The target is a Halobacterial output domain-containing protein from Haloarcula.

Target sequence: MHIHSDESDEVDAERRYNRVLSAIYQQTSPMQRPGVTLETVCLTLVAHGSFERTGVKASLQAALDNDDAIAYKDEDGQLRFALLTDDSVDRLVAEYPEVADHDTIREYREDP

Starting nanobody, numbered sequentially along the chain: EVQLVESGGGLVQAGGSLRLSCVASGIIIKGRLMAWYRQPPGNERDWVATIGKSGTYYADSVKGRFTVSRDNAKNTLYLQMNSLEPEDTATYYCWDFYSDIWGQGTLVTVSS

Predicted starting complex, target first:
Amino acid sequence: MHIHSDESDEVDAERRYNRVLSAIYQQTSPMQRPGVTLETVCLTLVAHGSFERTGVKASLQAALDNDDAIAYKDEDGQLRFALLTDDSVDRLVAEYPEVADHDTIREYREDP
Amino acid sequence: EVQLVESGGGLVQAGGSLRLSCVASGIIIKGRLMAWYRQPPGNERDWVATIGKSGTYYADSVKGRFTVSRDNAKNTLYLQMNSLEPEDTATYYCWDFYSDIWGQGTLVTVSS
């Protein structure tokens, strides 16, 4: 019996996706801006972890596509990624009122 | 192969308008996190505008004058630039977050 390594790539991609969402959750400070930058996620998962930057970016794009996360620009022009949760949405709308007009936010608030 | 090709730049008088285009190939731009940047002569590349699944974002210096949009049928990203000022003189670049691919740029020169 031999072990198939091809299936481990899909498992690794699913694990990376969950690790990206966890990193956003754990690295988001209640005392600072909602969400985290790509560099914060990469510090945890690429510099100190076993994933590649391209893969992390793929997981972030997939999280946006799946409405598990939202991307926004902070007041310094940095791109940030926040989880699409009640707490994150409430903070985002309170601190960045224009976010309330985004299609993903409107849909989330109408059908949570 | 992912490719972004900007066009529409040129010489325009202050107060004028231009529309830049960024035709994408190798990716589908619908819902995708993309941006416009510009590089003034002799300076660093500055963020101009971002378009994502959820909405649009603008640097303070262009807010109210520039509009980013896309035509999904033509797979083309646009930057509508109104009320142009000499300080808008730059090479304008289209950027895709996931692939980290830049176009080759289109030069905009705004004269007094």
């Amino acid at each position: 019996m031999h072990i198939h390594s091809d299936e481990s790539d899909e498992v690794d991609a699913e694990r990376r996706y969950n690790r990206v969402l966890s990193a956003i959750y754990q690295q988001t400070s209640p005392m600072q801006r909602p969400g985290v930058t790509l560099e914060t996620v990469c510090l945890t998962l690429v510099a100190h972890g076993s994933f590649e930057r391209t893969g992390v970016k793929a997981s972030l794009q997939a999280a946006l596509d799946n409405d598990d996360a939202i991307a926004y620009k902070d007041e310094d022009g940095q791109l940030r990624f926040a989880l699409l949760t009640d707490d994150s949405v409430d903070r985002l709308v309170a601190e960045y009122p224009e976010v309330a007009d985004h299609d993903t936010i409107r849909e989330y608030r109408e059908d949570p | 192969e992912v490719q972004l090709v900007e066009s529409g730049g040129g010489l325009v008088q202050a107060g004028g308008s231009l529309r830049l285009s960024c035709v994408a190939s190798g990716i589908i731009i619908k819902g995708r996190l993309m941006a416009w940047y510009r590089q003034p002569p002799g300076n660093e590349r500055d963020w101009v505008a971002t378009i994502g699944k959820s909405g649009t974002y603008y640097a303070d210096s262009v807010k109210g004058r520039f509009t980013v949009s896309r035509d999904n049928a033509k797979n083309t990203l646009y930057l509508q630039m109104n009320s142009l000022e000499p300080e808008d003189t730059a090479t304008y670049y289209c950027w895709d977050f996931y692939s980290d691919i830049w176009g080759q740029g289109t030069l905009v020169t705004v004269s007094s």

Every structure and binding effect below is a structure prediction model's best guess, presumably reasonable but not measured.

## Y98L in CDR3

If we make Y98L in the binder, do we lose predicted affinity? No, we gain it, and the swap is kept. Leucine rests against the target's helical K57 and A58 just as tyrosine did, so a smaller hydrophobic side chain seems to suffice. Elsewhere, the backbones of binder G31 and S54 gain hydrogen bonds to target Q61 and H102, while binder D100 loses its salt bridge to target K57. The benefit may come partly from this resettling.

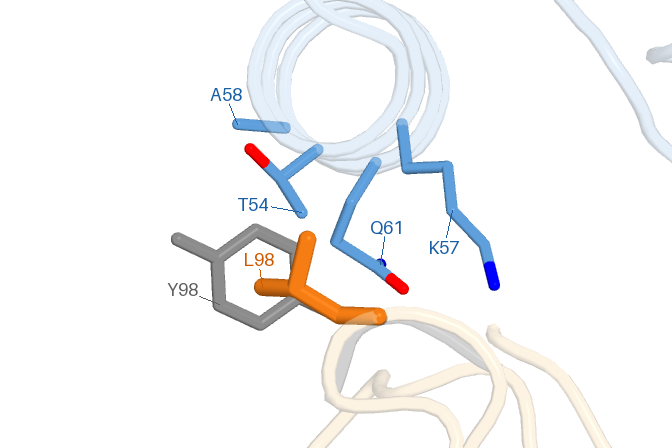
Y98L beside target K57, A58 and Q61, with the old side chain in gray, the new one in orange and target residues in blue. Each close-up shows one of several predicted models, with close polar atoms joined by dashes; some don't hold up in repeat predictions, and the text doesn't count them.

## G55S in CDR2

Relative to the best design so far, is the G55S variant predicted to bind more tightly or more loosely? More loosely. Glycine only grazes target H102, yet with serine the binder can no longer be placed reliably. The loop may need glycine's small size or its unusual backbone freedom.

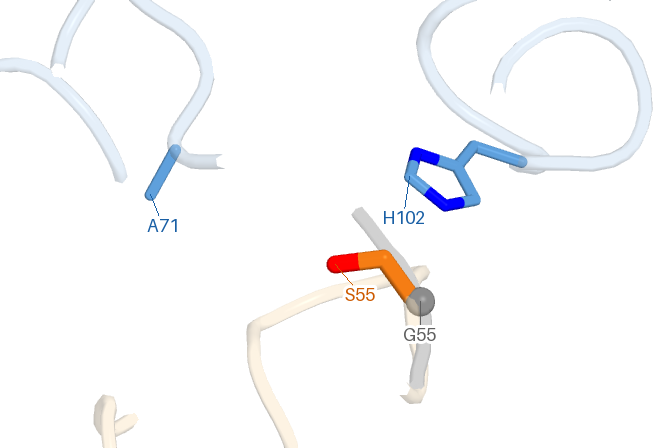
G55S near target A71 and H102.

## F97W in CDR3

Does F97W disrupt the modelled association with the target? No, it promotes it, and the swap joins Y98L. Tryptophan keeps phenylalanine's contacts with target K57, L60, L79 and F81, along with the backbone hydrogen bond to K57, and also reaches L38. The larger ring probably fills this mostly hydrophobic pocket more completely.

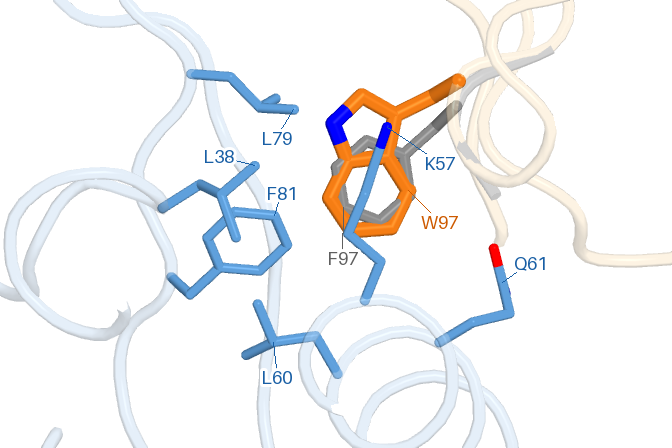
F97W among target L38, K57, L60, L79 and F81.

## T50Y with Y57S

If we make T50Y and Y57S together, do we lose predicted affinity? Yes, it falls. Where threonine only brushed target K73, Y50 lies against K73 and L79 and hydrogen-bonds to the A71 backbone. But S57 gives up everything tyrosine did there: packing with target Y72, K73 and H102, and hydrogen bonds to A71 and H102. That loss may outweigh the gain, though the two swaps aren't tested separately.

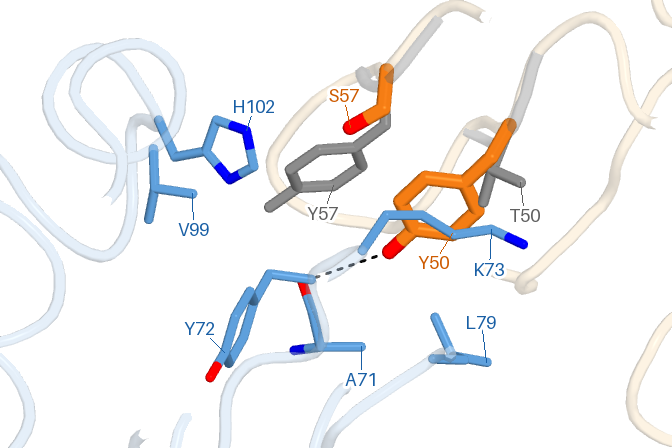
T50Y and Y57S with target A71, Y72, K73, L79 and H102.

## G55N in CDR2

Is the G55N variant a tighter or a looser binder than the best design so far? Looser, the prediction says. Asparagine packs against target H102, which glycine hardly met, and hydrogen-bonds to the A71 backbone. However, binder S54 loses its hydrogen bonds to those same two residues, so the new contacts appear to come at a neighbor's expense.

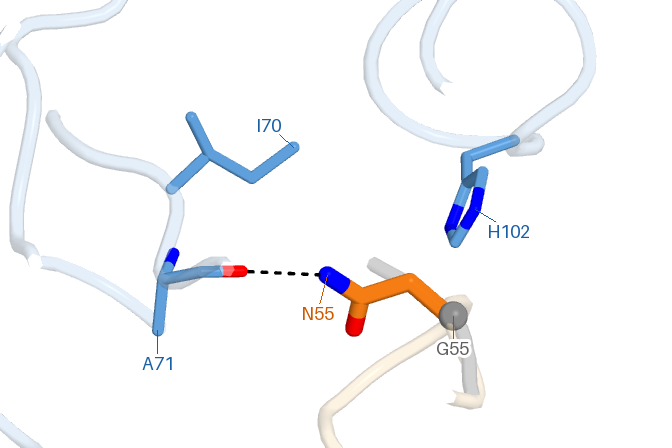
G55N beside target I70, A71 and H102.

## W97I in CDR3

Does W97I disrupt the predicted association? Yes, severely. Tryptophan touched target L38, K57, L60, L79 and F81, whereas the isoleucine variant has no dependable binding arrangement to inspect. Being hydrophobic is apparently not enough, and this pocket likely needs the breadth of an aromatic ring.

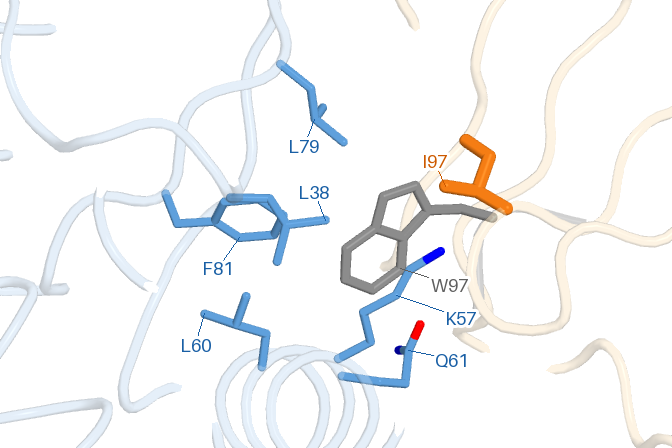
W97I laid onto the earlier design's pose, among target L38, K57, L60, L79 and F81.

## R32G in CDR1

If we make R32G, does computed affinity suffer? Yes, it drops. Both arginine and glycine only skim target Q61, so direct contacts don't explain it. However, binder L33 loses its backbone hydrogen bond to Q61, and binder K53 loses its bonds to the target backbone at L64 and D65. A more flexible CDR1 may hold nearby residues less firmly.

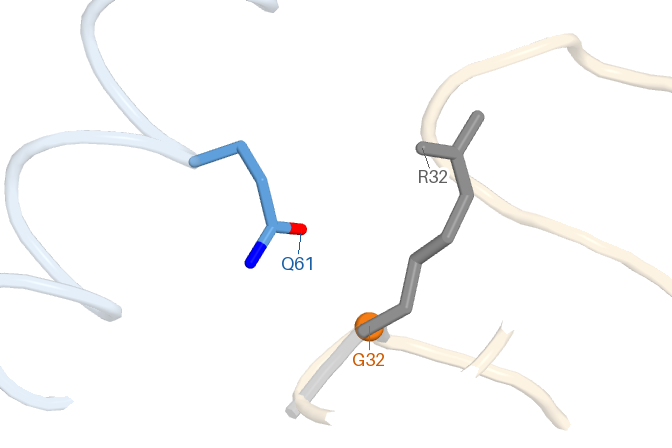
R32G next to target Q61.

## K53E in CDR2

Should we expect the K53E variant to bind more tightly or more loosely than the best design so far? Far more loosely. Lysine forms a salt bridge with target D67 and hydrogen-bonds to the backbone of L64 and D65. Glutamate loses these and puts a negative charge beside D65 and D67, which probably repel it.

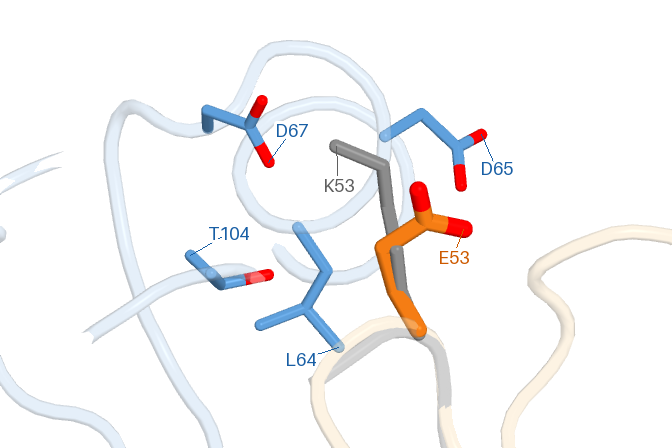
K53E facing target L64, D65 and D67.

## K53R in CDR2

Does K53R disrupt the modelled association? Yes, it weakens it. Arginine keeps the salt bridge to target D67 and the hydrogen bond to L64, but drops the one to the D65 backbone. Binder W97 also loses touch with target L38. With the charge unchanged, the likely problem is that arginine's broad tip fits less well than lysine's compact one.

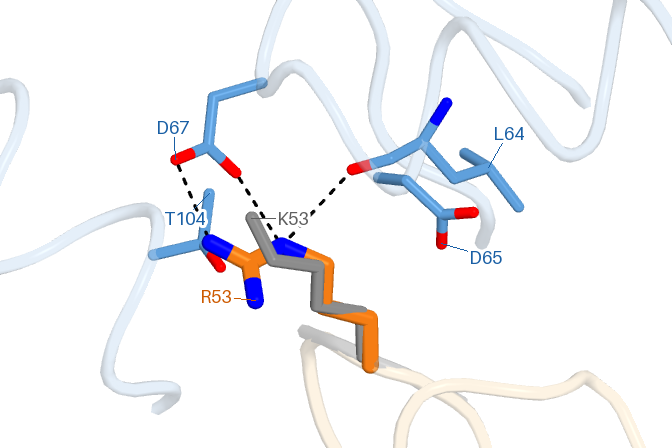
K53R beside target L64, D65 and D67.

## S54R in CDR2

If we make S54R, do we lose predicted affinity? Yes, it declines. Arginine adds salt bridges to target D67 and E107, but loses serine's contact with I70 and its hydrogen bond to the A71 backbone. Binder K53 also loses its bond to target L64. The new charge pairs may not repay the cost of fitting a bulky residue here.

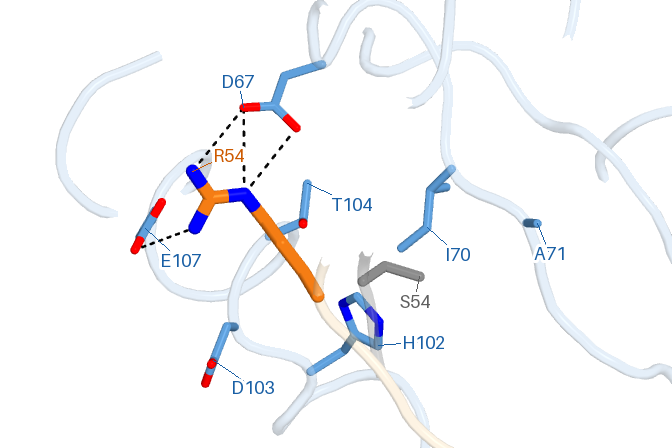
S54R among target D67, I70, A71, T104 and E107.

## Y57E in CDR2

Next to the best design so far, is the Y57E variant modelled as tighter or looser? Tighter, so it is carried forward with Y98L and F97W. Glutamate still lies along target Y72, K73 and H102, and trades tyrosine's hydrogen bonds for one to the K73 backbone. Binder S54 rearranges too, gaining a backbone-to-backbone bond with target D103. These bonds may explain the gain, even though the new acid touches the like-charged target E98.

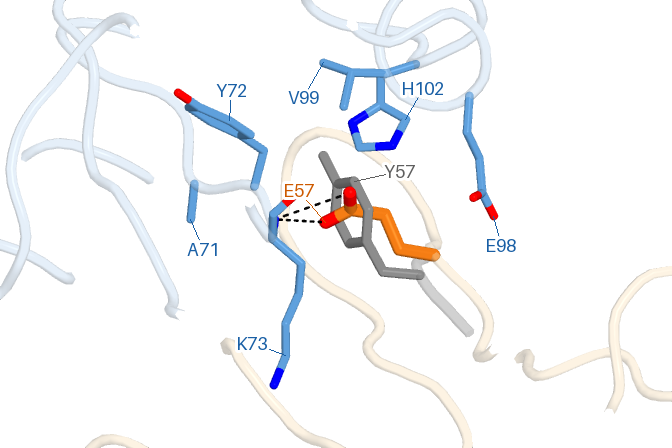
Y57E with target Y72, K73, E98 and H102.

## G55N alongside E57

With E57 now in the binder, does G55N disrupt the predicted association? Yes, and this time by a lot. Asparagine again bonds to the target's A71 backbone and presses against H102, while binder S54 loses its hydrogen bond and packing there. S54 picks up contacts with target D103 and T104, but these evidently don't compensate.

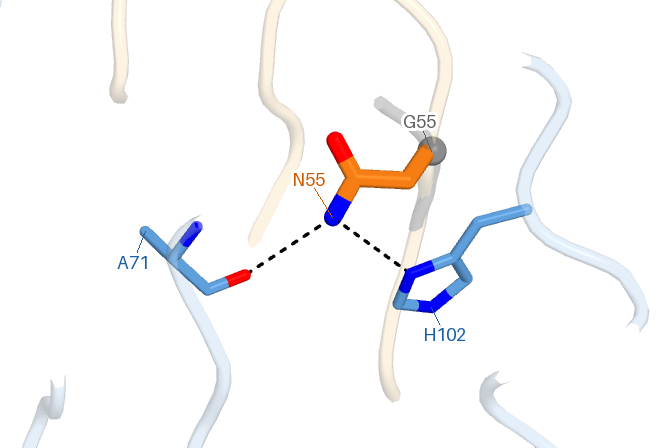
G55N near target A71 and H102.

## S54H in CDR2

If we make S54H, do we give up computed affinity? Yes, a great deal. Histidine touches target L64, I70, H102 and T104 and hydrogen-bonds to D67, but serine's backbone pairing with D103 is gone. As with arginine, a larger side chain may push the loop out of its preferred position, whatever contacts it adds.

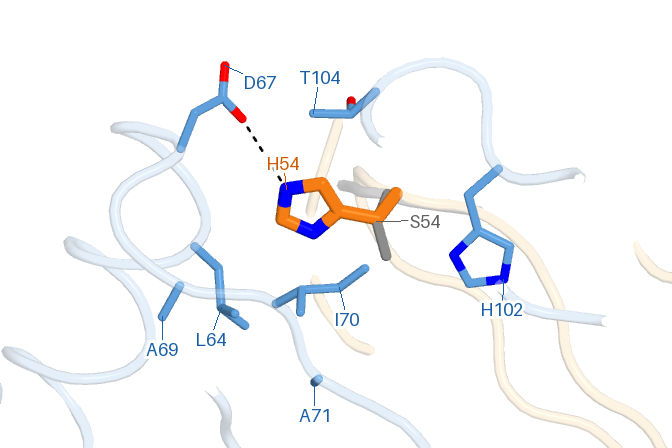
S54H among target L64, D67, I70, H102 and T104.

## G55Y in CDR2

Is the G55Y variant predicted to be tighter or looser than the best design so far? Much looser. Tyrosine packs against target A71 and H102 and bonds to the A71 backbone, and once more binder S54 loses contacts with H102. Serine, asparagine and tyrosine all fall short of glycine, which suggests this spot tolerates side chains poorly.

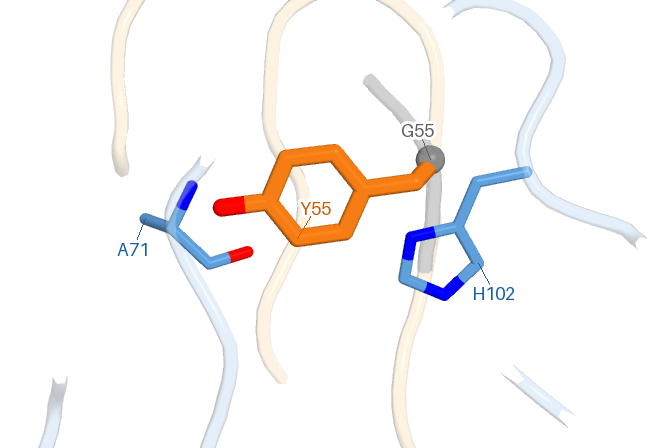
G55Y beside target A71 and H102.

## E57G in CDR2

Does E57G disrupt the modelled association? Yes, sharply. Glycine makes no lasting contact where glutamate lay against target Y72, K73, E98 and H102 and bonded to the K73 backbone. Binder L33 also slips off target A71. The position seems to need a side chain long enough to reach the target's strand.

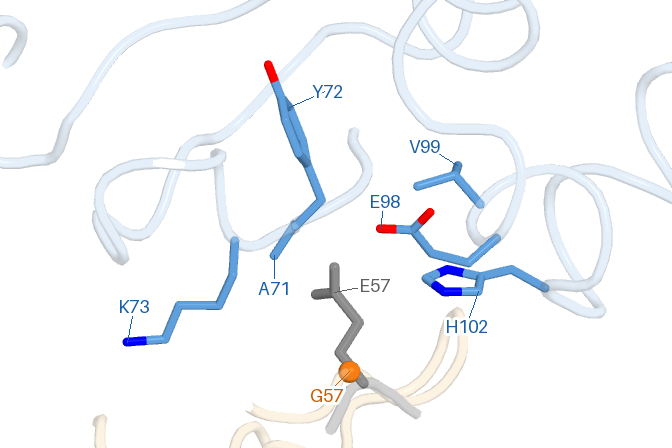
E57G with target Y72, K73, E98 and H102.

## L98T in CDR3

If we make L98T, do we lose predicted affinity? Yes, it falls steeply. In the best design so far, leucine covers target K57, A58 and Q61. Threonine packs only against K57, although it hydrogen-bonds to Q61, and binder L33 loses contact with target A71. A polar bond is probably a poor trade for hydrophobic coverage of this helix.

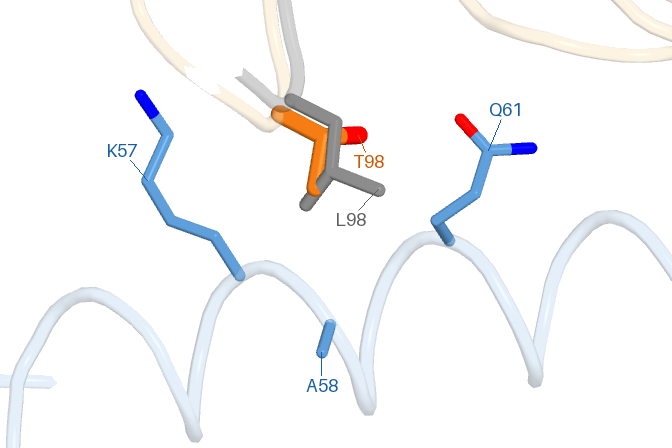
L98T against target K57, A58 and Q61.

## S99D in CDR3

Relative to the best design so far, is the S99D variant tighter or looser? Neither, as predicted affinity is about the same, and serine stays. Neither residue holds a stable contact with the target, so the added charge presumably has little to act on.

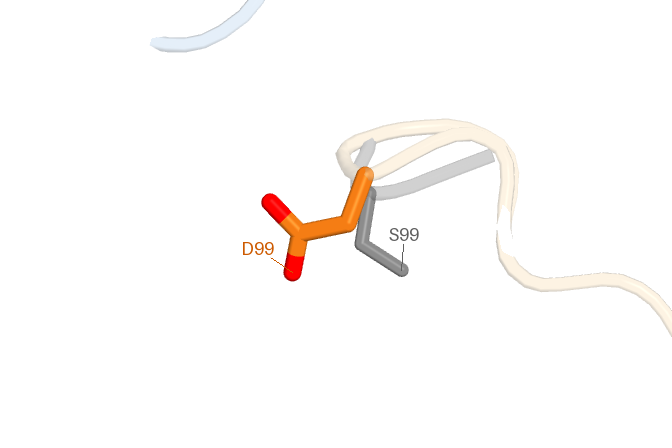
S99D, with no target residue close enough to draw.

## E57Q with Y58R

Do E57Q and Y58R together disrupt the predicted association? No, they strongly promote it, and both are kept. Glutamine retains the hydrogen bond to the target's K73 backbone and packs against K73 and V99, letting go of Y72, E98 and H102. Arginine keeps the backbone bond that tyrosine made to target E98, and adds packing and a salt bridge there. Binder K63 loses its own salt bridge to E98, while binder Y37 gains a hydrogen bond to target K73.

Removing a negative charge and adding a positive one both plausibly suit the acidic E98, but neither swap can be credited alone.

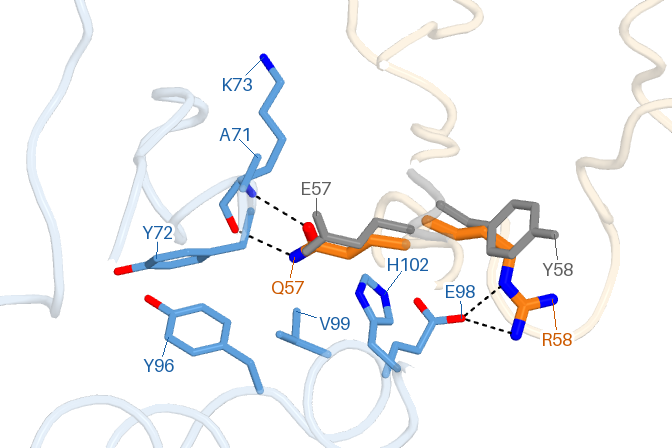
E57Q and Y58R with target Y72, K73, E98, V99 and H102.

## What this target wants

The best design overall carries Y57Q, Y58R, F97W and Y98L relative to the start. It is predicted to bind far better than the starting nanobody, and its interface is modelled with confidence.

Final sequence: EVQLVESGGGLVQAGGSLRLSCVASGIIIKGRLMAWYRQPPGNERDWVATIGKSGTQRADSVKGRFTVSRDNAKNTLYLQMNSLEPEDTATYYCWDWLSDIWGQGTLVTVSS

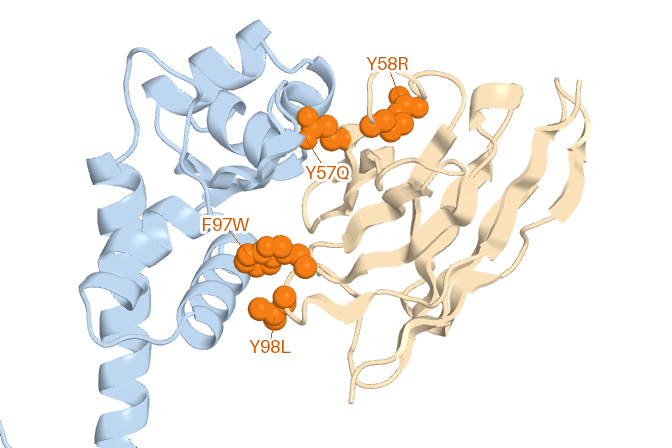
The whole final complex, with the target in pale blue, the binder in pale orange and the side chains that differ from the start as orange spheres.

In CDR3, the predictions favor hydrophobic side chains of particular shapes. Binder position 97 does best with a large aromatic, tryptophan, against target L60, L79 and F81, a patch it shares with the unchanged binder L33. At binder position 98, leucine suits the target helix around K57 and Q61 better than tyrosine or threonine.

In CDR2, they favor positive charges facing the target's acids: lysine at binder position 53 for D65 and D67, and arginine at 58 for E98. That arginine is tested only together with glutamine at 57, which has the reach to hydrogen-bond to the target's K73 backbone. Between these anchors, the binder does best staying small, with serine at 54 and glycine at 55.

The binder changes to avoid, on these predictions, are an acid at 53, bulk at 54, a side chain at 55, glycine at 32 or 57, and loss of the aromatic ring at 97. Be wary, too, of swaps that add contacts of their own while costing their neighbors hydrogen bonds.